The target is a transcription termination/antitermination NusG family protein from Enterobacter agglomerans.

Target sequence: MERWYITHCQSKNLMRILKQATMLSSECYLPVETRITRRKDCGGTRFSQKPLFPGYLFIRFDLEVIHPGKFTDINGIYYFLTTGEKLCVINDDIVNALKCVHNLRFEPSGNCVQCTNFSAALISSIQRIYTISGPLERQVELLKLLQSDDFLVRH

Starting binder sequence: MEKLEKRLEELAEFAFKPKKARGRDLKELLVMLKIIVYLAKGELSAEEAVKVWEEKMEEFGFYKKGSPALEKAKKIVLKFLKELEKLA

A model of the two together, with the target as the first chain:
Amino acid sequence: MERWYITHCQSKNLMRILKQATMLSSECYLPVETRITRRKDCGGTRFSQKPLFPGYLFIRFDLEVIHPGKFTDINGIYYFLTTGEKLCVINDDIVNALKCVHNLRFEPSGNCVQCTNFSAALISSIQRIYTISGPLERQVELLKLLQSDDFLVRH
Amino acid sequence: MEKLEKRLEELAEFAFKPKKARGRDLKELLVMLKIIVYLAKGELSAEEAVKVWEEKMEEFGFYKKGSPALEKAKKIVLKFLKELEKLA
């Protein structure tokens, strides 16, 4: 069964790392913040994207089909995060909520599909992460979220 | 300030580089990241930070209290945290 996992990787060469990991997996997800800046004198709107959690990459694959070593053999992927001796399995709701909040913040023209399928606590936590300016502090909040028993699939 | 932030990012990457193929425990990483954040804010000294780190490593069972492995790791962590403290 395919599941989400998370790796710590080098922040440089991230696009190459993402490409190589995507060739081996069913999906990779790199959360970004998109900043919309009005120019001072230049015409138009400036868009920039930065990793929301520098050095962390979500990878979806089946642990029974692909050995994790195939990913850590990629130059620049350091290791997978674990809980005890097992790979940390990321609740799908966290990844989907991250995508949903990103879309909500950066598609203002419509009612995006509302984040009603997720707990208010999860959505609030992710929205708060977007307000944090320091990337290390955002990483702390991510890891707290992953460690929390507040996953939508409570069990 | 940007120069400091970039240096902290580089040192954080160095501290988390793999030693083995197994991976890194989430609790271990969280403790270190929290300590780095508090150190950078000036809310902990490097000496205070390594004591918090040691206590958490014992609490979570990654090391045995008083073990040679813990004392060796503590020296490495303290050296790293002192380098970060100079940047803060």
């Amino acid at each position: 069964m395919e599941r989400w996992y998370i790796t710590h990787c080098q922040s440089k060469n991230l696009m190459r790392i993402l490409k190589q990991a995507t060739m081996l997996s069913s999906e990779c997800y790199l959360p970004v913040e998109t900043r919309i800046t009005r120019r001072k004198d230049c015409g138009g709107t400036r868009f920039s994207q930065k990793p929301l959690f520098p050095g962390y990459l979500f990878i979806r694959f089946d642990l029974e089909v692909i050995h994790p070593g195939k990913f850590t053999d990629i130059n620049g992927i350091y290791y997978f995060l674990t809980t005890g001796e097992k790979l940390c399995v990321i609740n799908d709701d966290i990844v989907n909520a991250l995508k949903c909040v990103h879309n909500l913040r950066f598609e203002p023209s419509g009612n995006c599909v509302q984040c009603t399928n997720f707990s208010a606590a999860l959505i609030s936590s992710i929205q708060r992460i977007y307000t944090i300016s320091g990337p290390l502090e955002r990483q702390v909040e991510l890891l707290k979220l992953l460690q929390s028993d507040d996953f939508l699939v409570r069990h | 300030m940007e120069k400091l932030e970039k240096r902290l990012e580089e040192l954080a990457e160095f501290a988390f580089k793999p030693k083995k193929a197994r991976g890194r425990d989430l609790k271990e990483l969280l403790v270190m990241l929290k300590i780095i954040v508090y150190l950078a804010k000036g809310e902990l000294s490097a000496e205070e930070a390594v004591k918090v780190w040691e206590e958490k490593m014992e609490e979570f069972g990654f090391y045995k209290k008083g073990s040679p492995a813990l004392e060796k790791a503590k020296k490495i962590v303290l050296k790293f945290l002192k380098e970060l403290e100079k940047l803060a």

All structures and outcomes here are computed predictions, not measurements.

Problem: In the starting binder, E5 rests on target P135, F16 grazes target Y79, D25 hydrogen-bonds to target T82 and G84, and L33 lies against target Q139 and L143. If I introduce E5V, F16Q, D25Q and L33Y, does binding go down?

Solution: Yes, predicted binding drops sharply, and the starting design remains the current lead. The variant cannot be placed reliably on the target, so no contacts explain the loss.

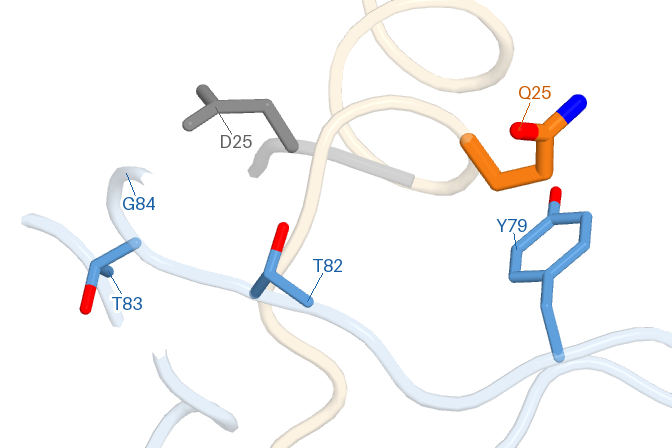
D25Q overlaid on the earlier pose near target Y79, T82, T83 and G84, with the old side chain gray, the new one orange and target residues blue. Each close-up shows one of several predicted models, with close polar atoms joined by dashes; the text goes by what most predictions agree on, which may be fewer bonds.

Problem: Binder K6 has no lasting target contact, loop residue R24 touches target Y79, and L26 in helix 2 meets target L81, T83, L143, L146 and Q147. What is the expected effect of K6E, R24V and L26I?

Solution: They are expected to enhance binding, and this variant becomes the current lead. V24 keeps target Y79 and the backbone hydrogen bonds to target F80 and T82, while I26 loses only T83. Binder K20 gains target T72 as binder P18 leaves Y79. The β-branched side chains may favor an extended, paired backbone, but no mutation is isolated.

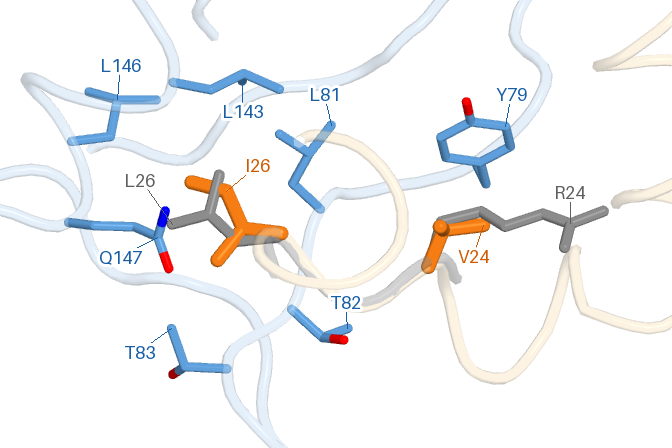
L26I and R24V with target Y79, L81, T82, T83, L143, L146 and Q147.

Problem: Binder K34 in helix 2 touches target V140, near the like charge of target K144. Tell me what K34M does to affinity.

Solution: It leaves predicted affinity about unchanged and is not kept. Methionine contacts both residues and removes the charge, suggesting that the repulsion costs little.

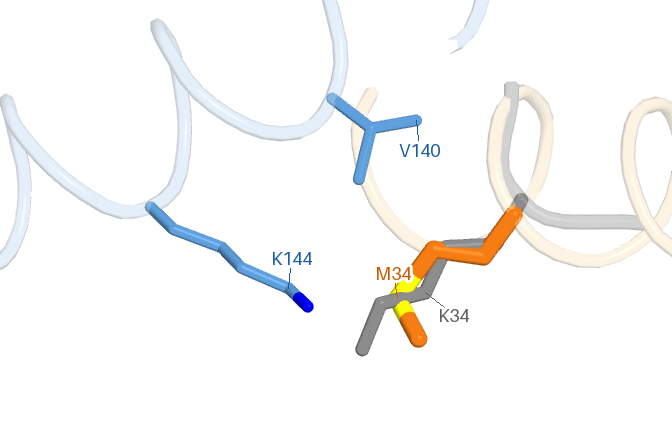
K34M with target V140 and K144.

Problem: Binder E13 touches target Y78, and G23 skims target Y79, F80 and T82. Binder I26 sits among target L81, L143, L146 and Q147, and L33 meets target Q139 and L143. Do E13L, G23L, I26Y and L33I tend to improve or spoil binding?

Solution: They are predicted to spoil it badly and are discarded. L13 keeps target Y78 and L23 meets target T82, but Y26 and I33 both lose target L143. A poorer fit around that leucine may contribute.

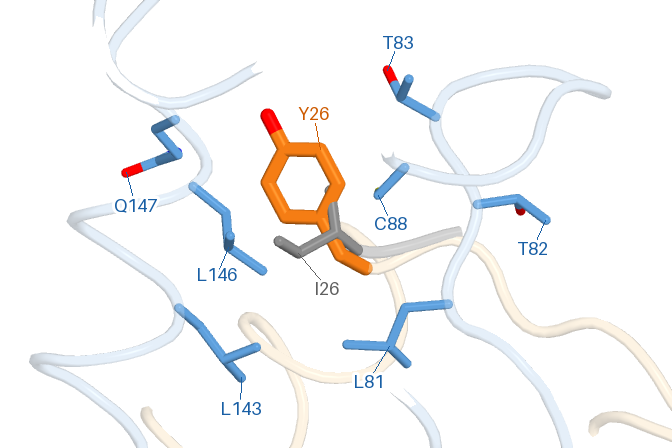
I26Y with target L81, T82, T83, C88, L143, L146 and Q147.

Problem: Binder V24 leans on target Y79 and pairs with the backbone of target F80 and T82. Does the V24L variant retain less affinity than the current lead?

Solution: No, it retains about the same predicted affinity, and the lead stands. Leucine preserves these contacts, probably because backbone pairing tolerates either side chain.

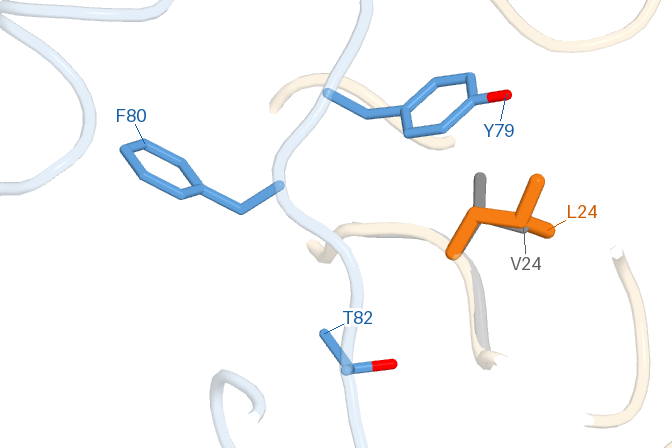
V24L with target Y79, F80 and T82.

Problem: Binder I26 nestles against target L81, L143, L146 and Q147. If I introduce I26F, does binding go down?

Solution: Yes, predicted binding drops, so isoleucine stays. F26 keeps its backbone bond to target T82 but loses target L143. A flat ring apparently fits this leucine-rich patch less well than a branched chain.

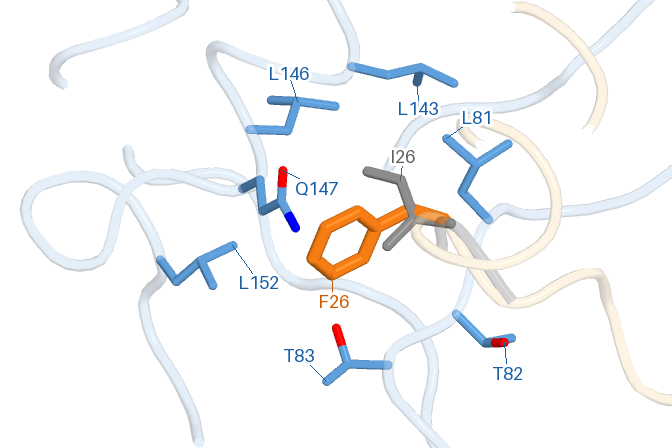
I26F with target L81, T82, T83, L143, L146, Q147 and L152.

Problem: Binder V24 and D25 hold the target stretch from Y79 to G84, while E85 in helix 4 has no regular partner. What should I expect from V24L, D25I and E85K?

Solution: They are expected to diminish binding greatly and are rejected. No dependable bound arrangement emerges. Since V24L alone is neutral and E85 lies outside the interface, suspicion falls on D25I, whose side chain cannot hydrogen-bond to target G84.

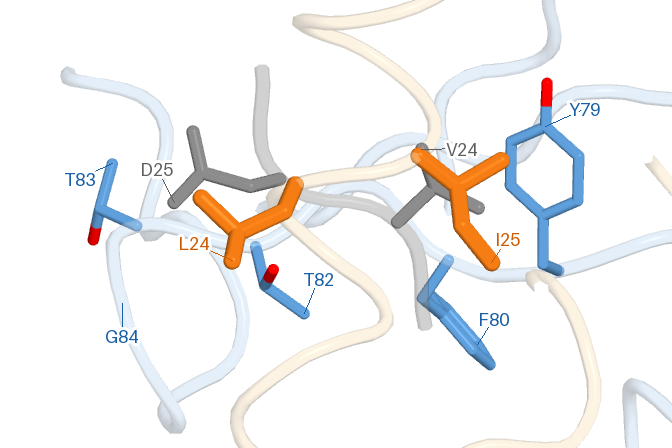
V24L and D25I overlaid on the earlier pose, with target Y79, F80, T82, T83 and G84.

Problem: Binder F16 and V24 touch target Y79, L29 meets target Y56, L81 and L143, and V52 in helix 3 has no stable target contact. What do F16R, V24L, L29Y and V52I do to affinity?

Solution: They lower predicted affinity steeply, leaving the lead in place. The binder shifts: R16 reaches target H8 and P54, and Y29 trades target Y56 and L81 for H8. Added charge at 16 or bulk at 29 may disturb the hydrophobic fit.

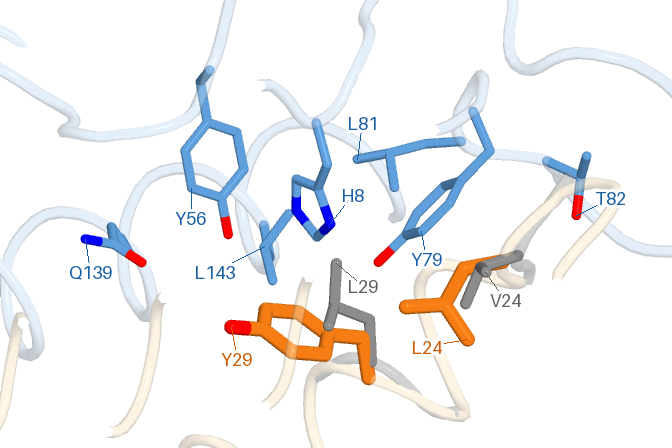
V24L and L29Y with target H8, Y56, Y79, L81, T82, Q139 and L143.

Problem: Binder V37 in helix 2 rests against target L136 and E137. Does V37F tend to improve or spoil binding?

Solution: It is predicted to spoil it, so valine stays. F37 only brushes target E137, and binder helix 1 loses contacts with target S11 and Y78. The ring may be too large to settle here.

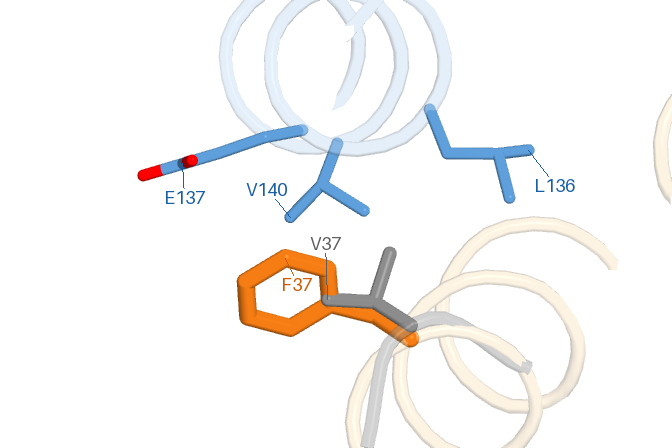
V37F with target L136, E137 and V140.

Problem: Binder A12 touches target Y78, R22 grazes target T82, and L29 meets target Y56, L81 and L143. Does a variant with A12S, R22N and L29I retain less affinity than the current lead?

Solution: No, predicted affinity is about the same, and the lead is unchanged. N22 pairs with the backbone of target F80, and I29 swaps target Y56 for Y79. Binder S12 and K20 release target Y78 and T72, respectively, so gains and losses may cancel.

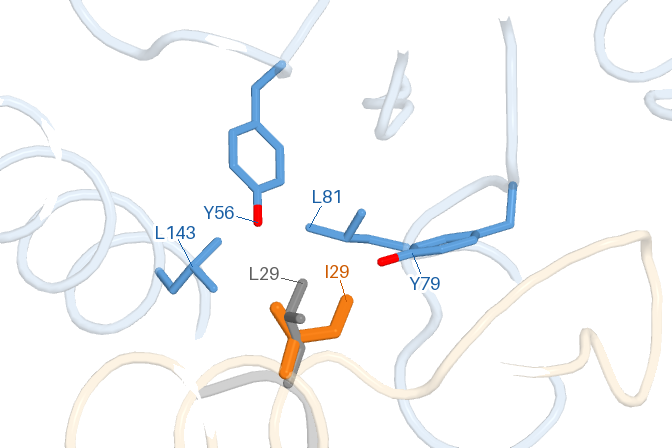
L29I with target Y56, Y79, L81 and L143.

Problem: Binder E5 now has no lasting target contact, D25 bonds to target T82 and G84, and L33 touches target Q139 and L143. If I introduce E5F, D25Y and L33Y, does binding go down?

Solution: Yes, predicted binding falls sharply, and none is kept. F5 reaches target P135 and L136, and Y33 hydrogen-bonds to target Y56, but Y25 loses the bond to target G84. That loss or crowding at 33 may outweigh the gains; the first round also alters both positions.

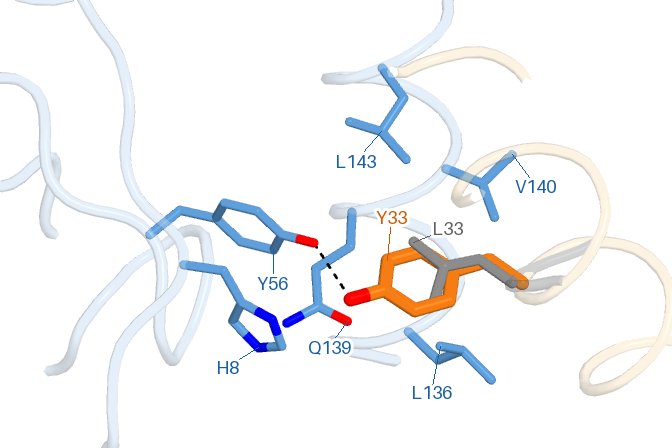
L33Y with target H8, Y56, L136, Q139, V140 and L143.

Problem: Binder A12 touches target Y78, L29 meets target Y56, L81 and L143, and A40 and K72 lack regular target partners. What is the expected effect of A12F, L29V, A40R and K72E?

Solution: They are expected to enhance binding, and all enter the current lead. F12 reaches target H8, V29 keeps target L81 and L143, R40 skims target L136, and E72 stays uninvolved. Binder K20 adds target I77 and Y78. A larger residue at 12 may complement a smaller one at 29, though their effects cannot be separated.

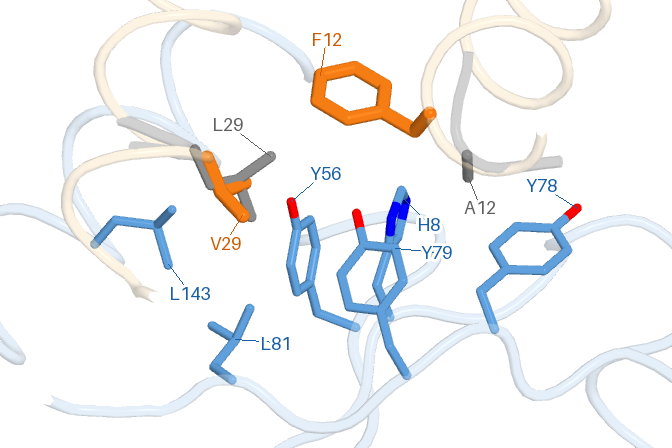
L29V and A12F with target H8, Y56, Y78, Y79, L81 and L143.

Problem: Binder K20 hydrogen-bonds to the backbone of target T72 and I77, V24 touches target Y79, and I26 contacts target L81, L143, L146 and Q147. Tell me what K20E, V24L and I26A do to affinity.

Solution: They lower predicted affinity and are dropped. L24 keeps its contacts, but E20 disengages and A26 loses the target leucines. Glutamate cannot donate lysine's hydrogen bonds and alanine has little reach, so either could be responsible.

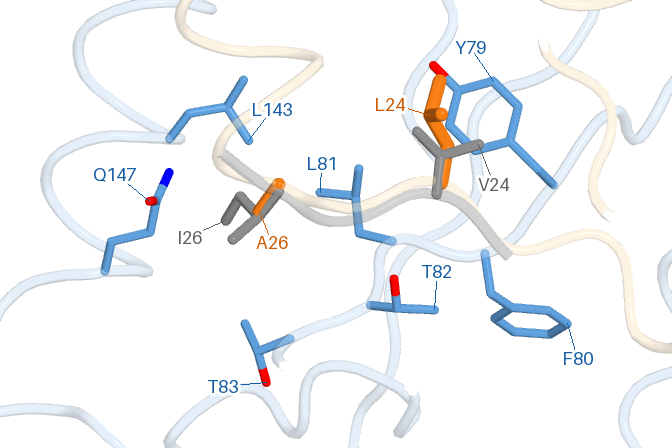
I26A and V24L with target Y79, F80, L81, T82, T83, L143 and Q147.

Problem: Along binder helix 2, L33 touches target Q139 and L143, K34 target V140, and I36 target L136. Do L33M, K34E and I36M tend to improve or spoil binding?

Solution: They are predicted to spoil it, so the lead stands. M33 broadens its contacts and E34 forms a salt bridge with target K144, while M36 loosens from target L136. These mostly favorable-looking changes do not explain the decline.

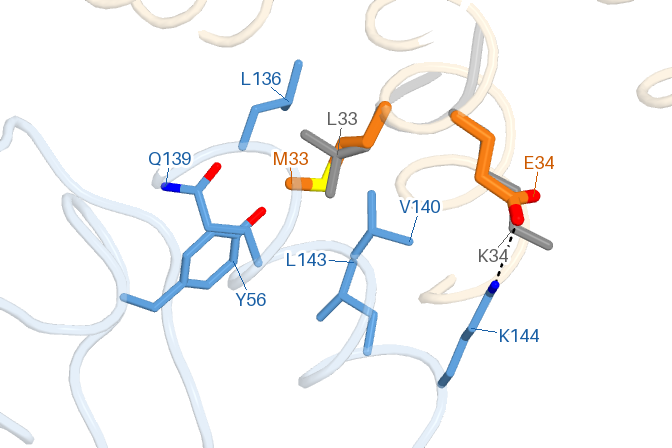
L33M and K34E with target Y56, L136, Q139, V140, L143 and K144.

Problem: Binder E9 hydrogen-bonds to target S11 and touches target Q10 and Y78. Binder L30 meets target V140, L143 and K144, V37 meets target L136 and E137, and R40 grazes L136. Does a variant with E9H, L30F, V37Y and R40M retain less affinity than the current lead?

Solution: Yes, it retains less predicted affinity and is set aside. F30 adds target Q147, Y37 hydrogen-bonds to target E137, and M40 stays marginal. H9 keeps only target Y78, however, and binder F16 and K20 shed contacts. Losing the bonds to target S11 is one plausible cause.

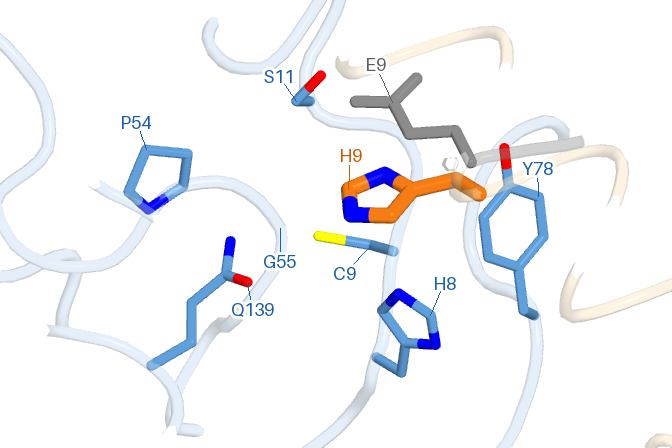
E9H with target H8, C9, S11, P54, G55, Y78 and Q139.

Problem: Binder L8 in helix 1 makes no consistent target contact in the current lead. If I introduce L8V, does binding go down?

Solution: No, predicted binding goes up, and the mutation is kept. V8 touches target L136, binder E5 meets target P135 and L136, and binder E9 hydrogen-bonds to target Y78. The shorter side chain probably lets helix 1 sit more snugly.

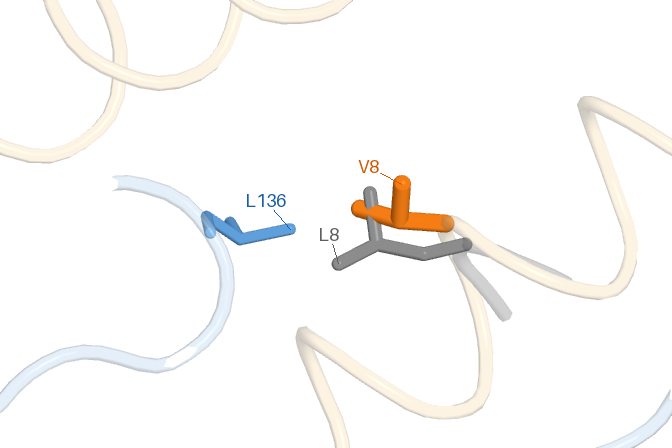
L8V with target L136.

The best design overall carries K6E, L8V, A12F, R24V, L26I, L29V, A40R and K72E. It is predicted to bind far better than the start, with a confidently modelled interface.

Final binder sequence: MEKLEERVEELFEFAFKPKKARGVDIKEVLVMLKIIVYLRKGELSAEEAVKVWEEKMEEFGFYKKGSPALEEAKKIVLKFLKELEKLA

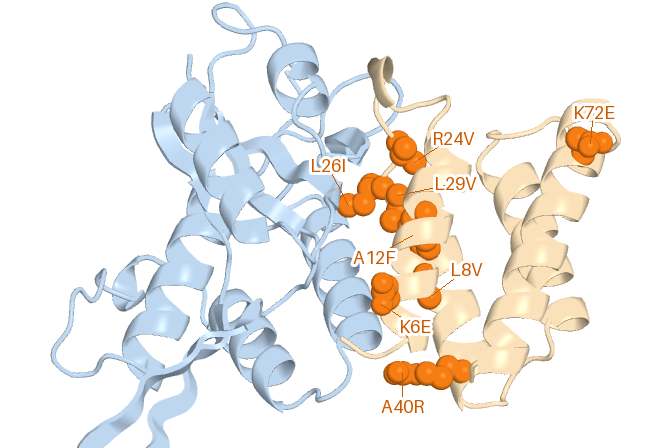
The whole final complex, with the target pale blue, the binder pale orange and side chains that differ from the start as orange spheres.

The predictions favor a binder whose residues 24 to 26 pair with the backbone of target F80 and T82. Valine or leucine serves at 24. Aspartate at 25 and lysine at 20 supply further hydrogen bonds to the target backbone and seem worth keeping, though neither is changed alone.

On binder helix 2, they favor aliphatic side chains: isoleucine at 26, valine at 29 and 37, and leucine at 30 and 33. These cover target L81 and the helix from L136 to Q147, where binder R40 ends up in a salt bridge with target E137. On helix 1, they favor a compact V8 against target L136, E9 bonding to target S11 and Y78, and aromatic F12 and F16 against target H8 and Y79.

They argue against aromatic rings on the contact face of helix 2, directly at 26 and 37 and only through combined mutations at 29, 30 and 33. Shrinking 26 to alanine or replacing D25 also looks risky, and extra contacts alone do not ensure better predicted binding.